Substitutions in a minibinder against the antitoxin YdaS

The binder covers a largely helical surface of YdaS, a bacterial antitoxin from an uncultured Caudovirales phage, where nonpolar side chains lie among charged and polar ones. All structures are computed, and the binding outcomes are likewise predictions, with no measured affinities behind them.

Target sequence: MSMPKREFVSPAQAVIEAFGTNAEVARIISVSKSTITRWGYDKANKGTDGRVPQKYWPTLLDAARKRKIKLNVRDLAGL

Starting binder, 84 residues: MTKEEFKSKVEELKELVRRNTTASELMDLADDIAYELLVESDGDYGDAVREAADLLIEALRAASTGNRDEIYDALERILDILDR

Predicted structure:
Amino acid sequence: MSMPKREFVSPAQAVIEAFGTNAEVARIISVSKSTITRWGYDKANKGTDGRVPQKYWPTLLDAARKRKIKLNVRDLAGL
Amino acid sequence: MTKEEFKSKVEELKELVRRNTTASELMDLADDIAYELLVESDGDYGDAVREAADLLIEALRAASTGNRDEIYDALERILDILDR
């Protein structure tokens, strides 16, 4: 295994895994794919340290529920 | 979810904190309330919803660490905002 991030599931990673791809997440919240990728970057690299901005939470939670995908507020909050 | 329904759920959660309810159960209830607030009240309550959501997320965090005083404090602050 050469992918160490598999052992740590950030909120951003949890969202991407829930919906399958960065592209699908970007489509759901109407942003660029690069915006999704930057969620995984630290703040020095214009990222959010794996956090998902709260303004997208309602849309993501609603989409997950409608698709019967397991995604809860605690997952977005990193709890 | 209406403002009155949210307030009632927050009061219920406060009572459960007082009854020494488990951290796991408090987390589940707070998570469900937060979902309903974020998804079902978007745009209906204005700026108060966002502030209440932030406080409810703080209550979730306090529940995850077992800090009952912080849970109670966050819930009381939510009720103060809703009574404005």

In the starting model, binder helix 2 runs from target N72, V73 and R74 to target P58, L61, D62 and R65, while helix 3 meets target Q54, W57 and L79. Residues belong to the binder unless marked as the target's. Each candidate is built on and compared with the reference, the best design so far, which is initially the starting binder.

1. Y35L/L60R is expected to be a far weaker binder. In the reference, Y35 rests against target L61 and R65, and L60 against target V73; the candidate has no reliable placement. Shrinking the aromatic residue or putting a charge beside valine could each be responsible.

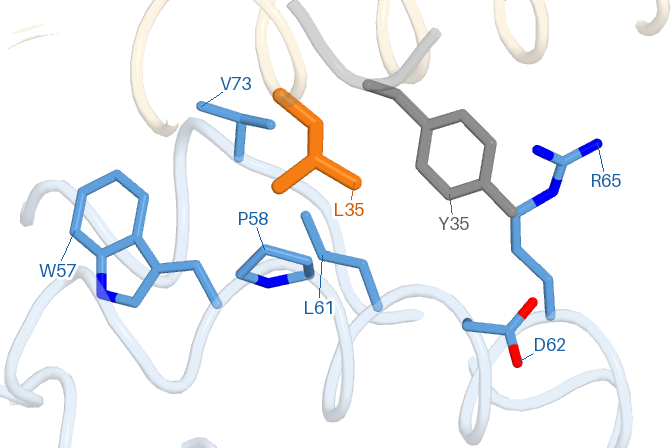
Y35L with target W57, P58, L61, D62, R65 and V73, showing the old side chain in gray, the new in orange and target residues in blue. The close-ups each come from a single predicted structure, whose polar contacts are dashed; the description keeps to bonds found in a majority of the models.

2. L60M gives a much stronger predicted binder and becomes the reference. Where leucine meets only target V73, methionine also reaches target R74 and L79. I57 gains target A77, while M27 leaves target R74. The longer, flexible side chain probably follows this surface better while staying nonpolar.

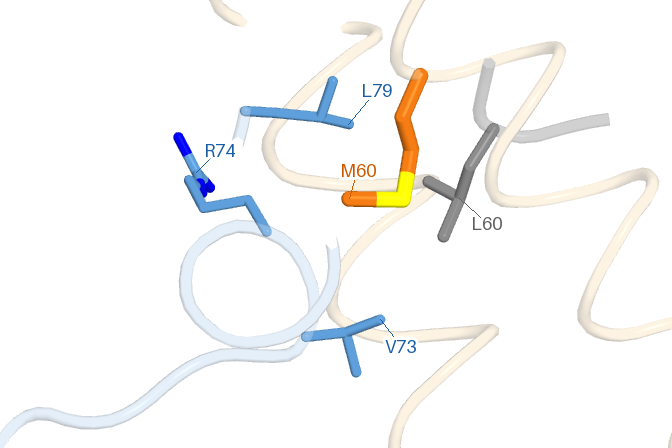
L60M with target V73, R74 and L79.

3. With R50A/M60F, much weaker binding is expected. R50 only grazes target Q54 in the reference, whereas M60 lies against target V73, R74 and L79. The candidate cannot be positioned with confidence. A rigid ring may fit poorly in methionine's place, although the substitutions are not separated.

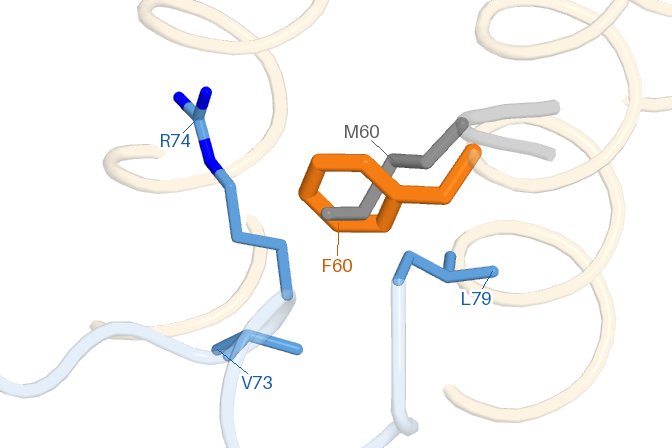
M60F with target V73, R74 and L79.

4. D54N/A63V is expected to bind more strongly, and both helix 3 substitutions carry forward. N54 keeps the hydrogen bond to target Q54 without aspartate's charge, and position 63 has no stable target contact before or after. M27 regains target R74, and I57 loses target A77. These contacts do not explain the gain.

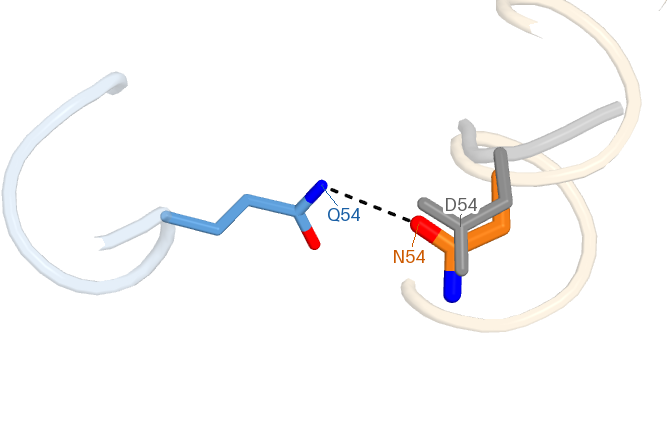
D54N with target Q54.

5. Predicted binding is far weaker for R50I/I57F. F57 retains the contact with target W57 and adds target V73, but target Q54 loses both its light contact with position 50 and its hydrogen bond to N54. Either substitution might displace this part of helix 3, at a cost the added packing does not repay.

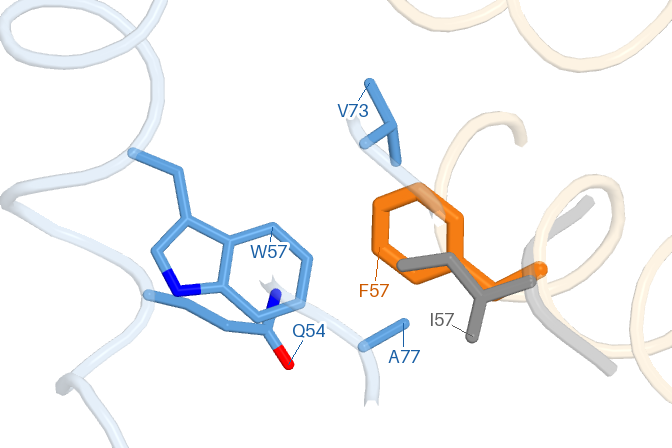
I57F with target Q54, W57, V73 and A77.

6. D31Q/L38V is expected to be a much weaker binder. On helix 2, D31 lies against target N72 and R74, hydrogen-bonds to the backbone of target V73 and forms a salt bridge with target R74. Neutral Q31 still touches target N72 and bonds to the backbone of target R74, but the salt bridges from positions 31 and 28 both disappear. Position 38 shifts from target V73 to target W57, P58 and L61, and V39 loses the latter two. Lost charge pairing and altered packing may both contribute.

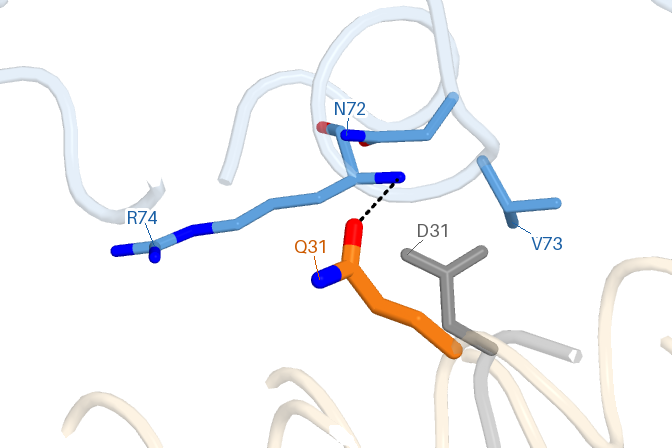
D31Q with target N72, V73 and R74.

7. I57N alone makes for a far weaker predicted binder. Isoleucine sits against target W57, and with asparagine no dependable complex emerges. A polar amide is probably a poor partner for the tryptophan ring, since it gives up water without an obvious hydrogen bond in return.

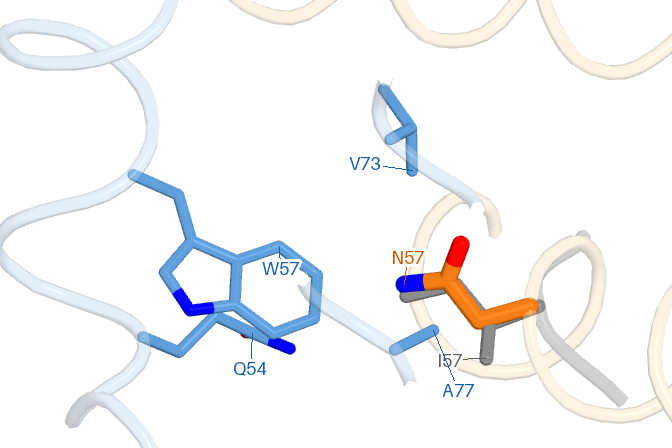
I57N laid onto the reference pose, with target Q54, W57, V73 and A77.

8. Weaker binding is expected from D31L/S64T. L31 touches target N72, V73 and R74 but cannot make aspartate's hydrogen bond or salt bridge. Position 64 trades a glancing contact with target L79 for one with target R74. D28 and M60 lose their hold on that arginine, and L38 moves from target V73 to target L61. Nonpolar contact appears not to replace the polar interactions.

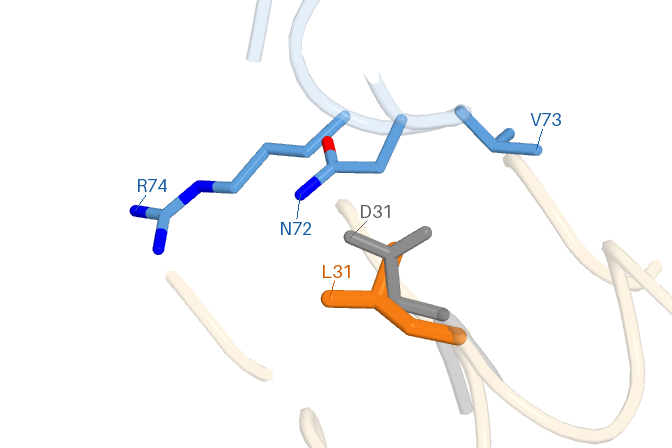
D31L with target N72, V73 and R74.

9. D28G/D31A is predicted to bind far more weakly. Both salt bridges to target R74 vanish: G28 makes no lasting contact, and A31 merely rests on the arginine. Along helix 2, Y35, L38 and V39 lose target R65, V73 and P58, respectively. A new contact between M27 and target L79 and a salt bridge from E40 to target R65 apparently fail to compensate.

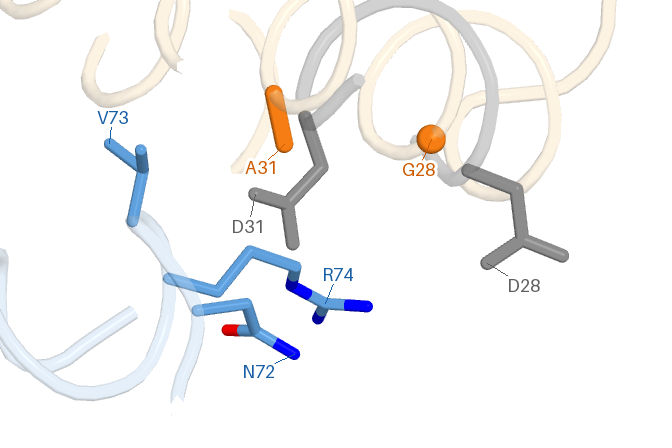
D28G/D31A with target N72, V73 and R74.

10. N54L is expected to be a weaker binder. The hydrogen bond to target Q54 gives way to a faint contact. Leucine is close to asparagine in size, so the loss probably reflects the missing polar group, which both aspartate and asparagine supply.

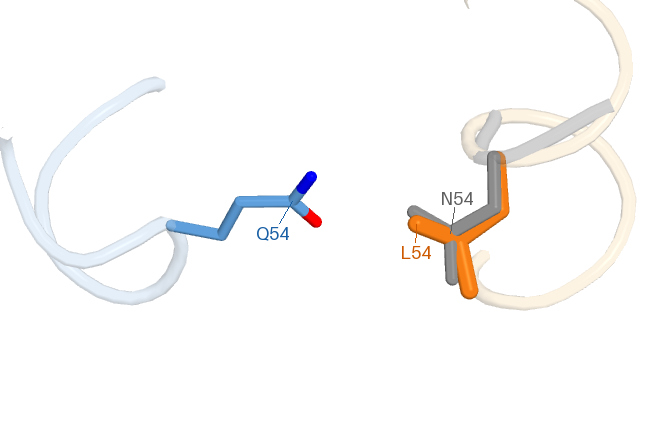
N54L with target Q54.

11. For D31S, the prediction is much weaker binding. Serine hydrogen-bonds to the backbone of target R74 but lacks aspartate's packing, salt bridge and bond to target V73. D28 also loses its salt bridge, L38 loses target V73, and V39 loses target P58. As this substitution stands alone, it suggests that D31 helps seat the whole of helix 2.

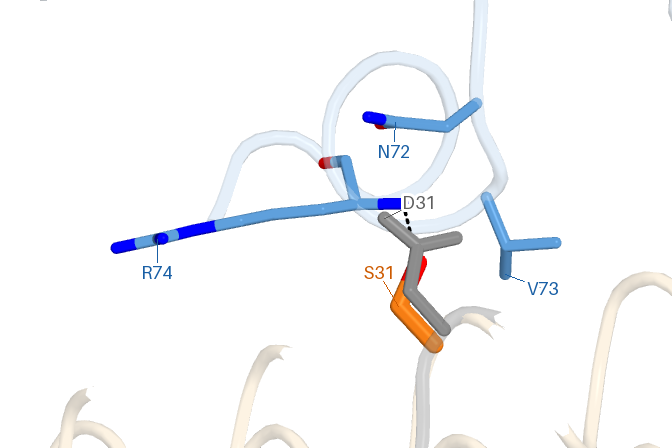
D31S with target N72, V73 and R74.

12. D28Q/D31W yields a far weaker predicted binder. Both acids that pair with target R74 are replaced, and the candidate has no well-defined position on the target. The bulk of tryptophan near the target backbone may compound the loss of charge.

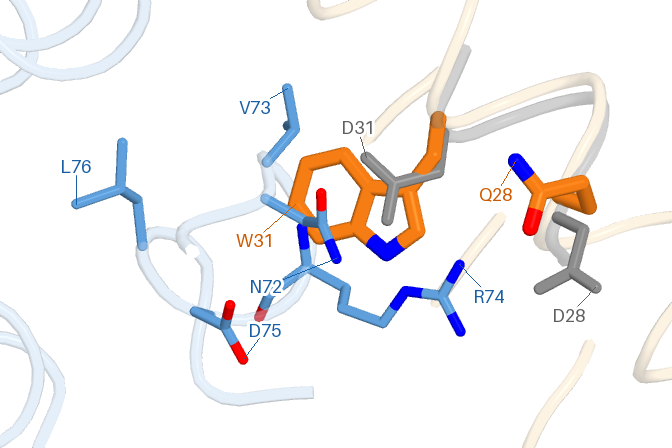
D28Q/D31W laid onto the reference pose, with target N72, V73, R74, D75 and L76.

13. Y35F/M60E is also expected to bind much more weakly. Y35, which meets target L61 and R65, loses its hydroxyl, and a carboxylate replaces the methionine against target V73, R74 and L79. No reliable arrangement results. Glutamate may suit the nonpolar neighbours poorly despite the nearby arginine, but a role for the hydroxyl cannot be excluded.

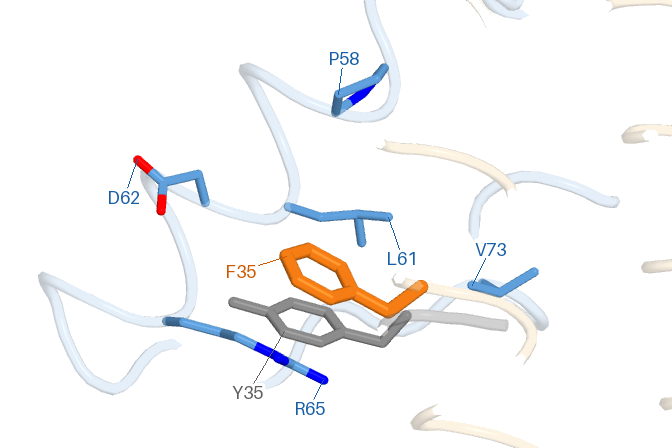
Y35F with target P58, L61, D62, R65 and V73.

14. R50A/I57V leaves predicted binding about the same, and the reference stands. A50 brushes target Q54 as arginine does. V57 keeps target W57 and adds target A77, while L38 gains target L61. Valine seems to preserve the branched, nonpolar character useful here. The tolerance of R50A also points to M60F as the likelier liability in candidate 3.

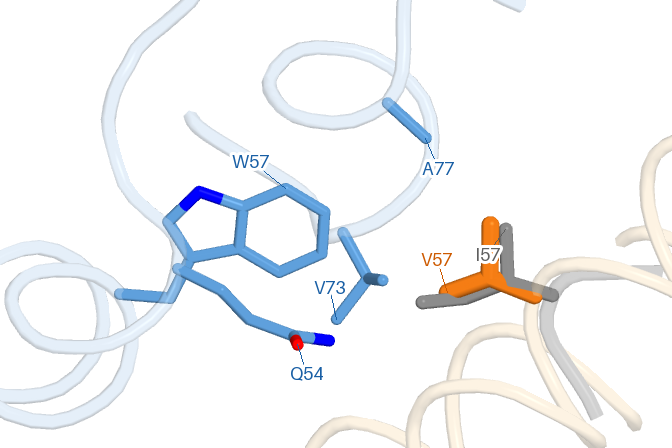
I57V with target Q54, W57, V73 and A77.

15. A far weaker binder is expected from D31M/A34V. Methionine cannot reproduce the polar bonds of D31 to target V73 and R74, and valine adds bulk where A34 already touches target V73. The candidate's placement is uncertain, so lost bonding and crowding both remain possible causes.

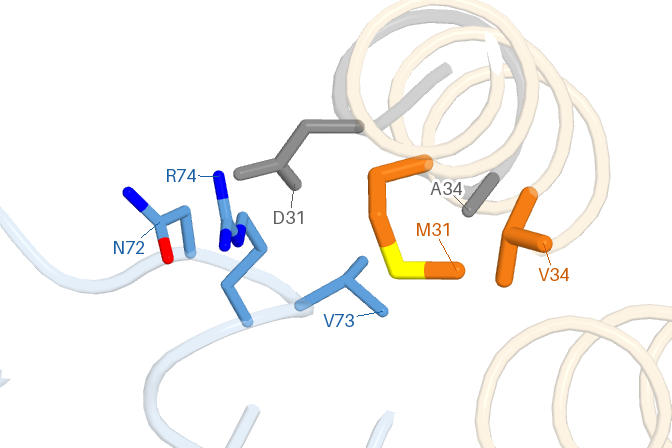
D31M/A34V with target N72, V73 and R74.

16. D32E/S64Q is expected to be a stronger binder and becomes the reference. D32 has no stable target contact, but the longer E32 forms a salt bridge with target R65. S64 only skims target L79, whereas Q64 lies against it and hydrogen-bonds to its backbone. D31 adds a bond to the backbone of target R74, I57 gains target V73 and A77, and M60 loses target V73. Greater reach plausibly helps, though neither substitution can be credited alone.

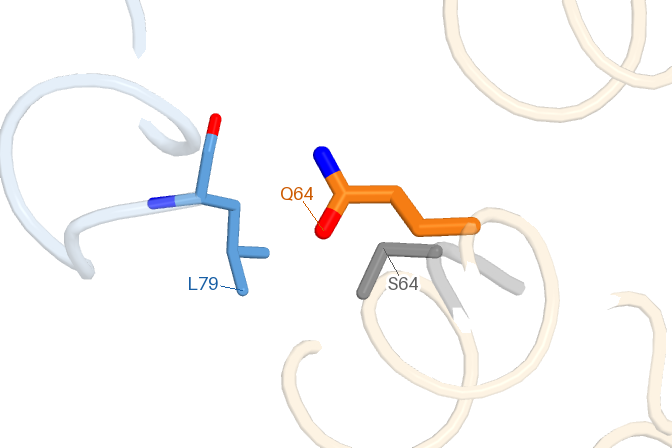
S64Q with target L79.

Candidate 16 is the best design overall. It carries D32E/D54N/L60M/A63V/S64Q, has a confidently modelled interface and is expected to be a far stronger binder than the starting design.

Final sequence: MTKEEFKSKVEELKELVRRNTTASELMDLADEIAYELLVESDGDYGDAVREAANLLIEAMRAVQTGNRDEIYDALERILDILDR

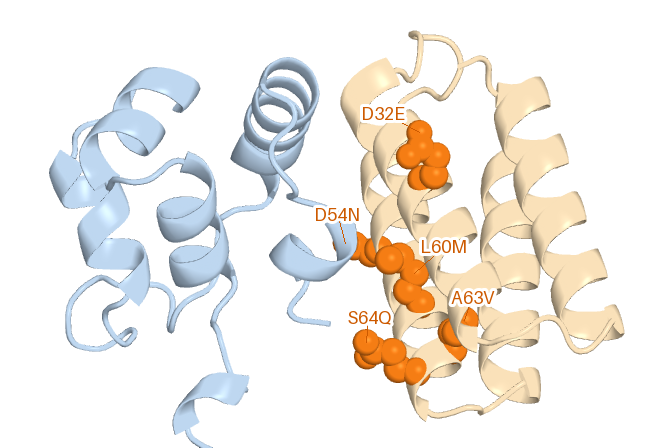
The final complex, with the target pale blue, the binder pale orange and side chains that differ from the start as orange spheres.

On helix 2, the predictions favor aspartate at position 31, where it engages both the target backbone and the charge of target R74, supported by D28. Every candidate that replaces D31 is predicted to bind more weakly. A34, Y35, L38 and V39 provide packing across target V73, L61, P58 and R65, although none is tested alone.

On helix 3, they favor a hydrogen-bonding side chain at 54 for target Q54, isoleucine or valine at 57 against target W57, and flexible, nonpolar methionine at 60 beside target R74 and L79. Glutamate at 32 and glutamine at 64 are favored as a pair, reaching target R65 and L79. The predictions argue against removing the acids facing target R74, and against leucine at 54 or asparagine at 57. Aromatic rings at 57 or 60 and either charge at 60 also look best avoided, though that evidence comes only from paired substitutions.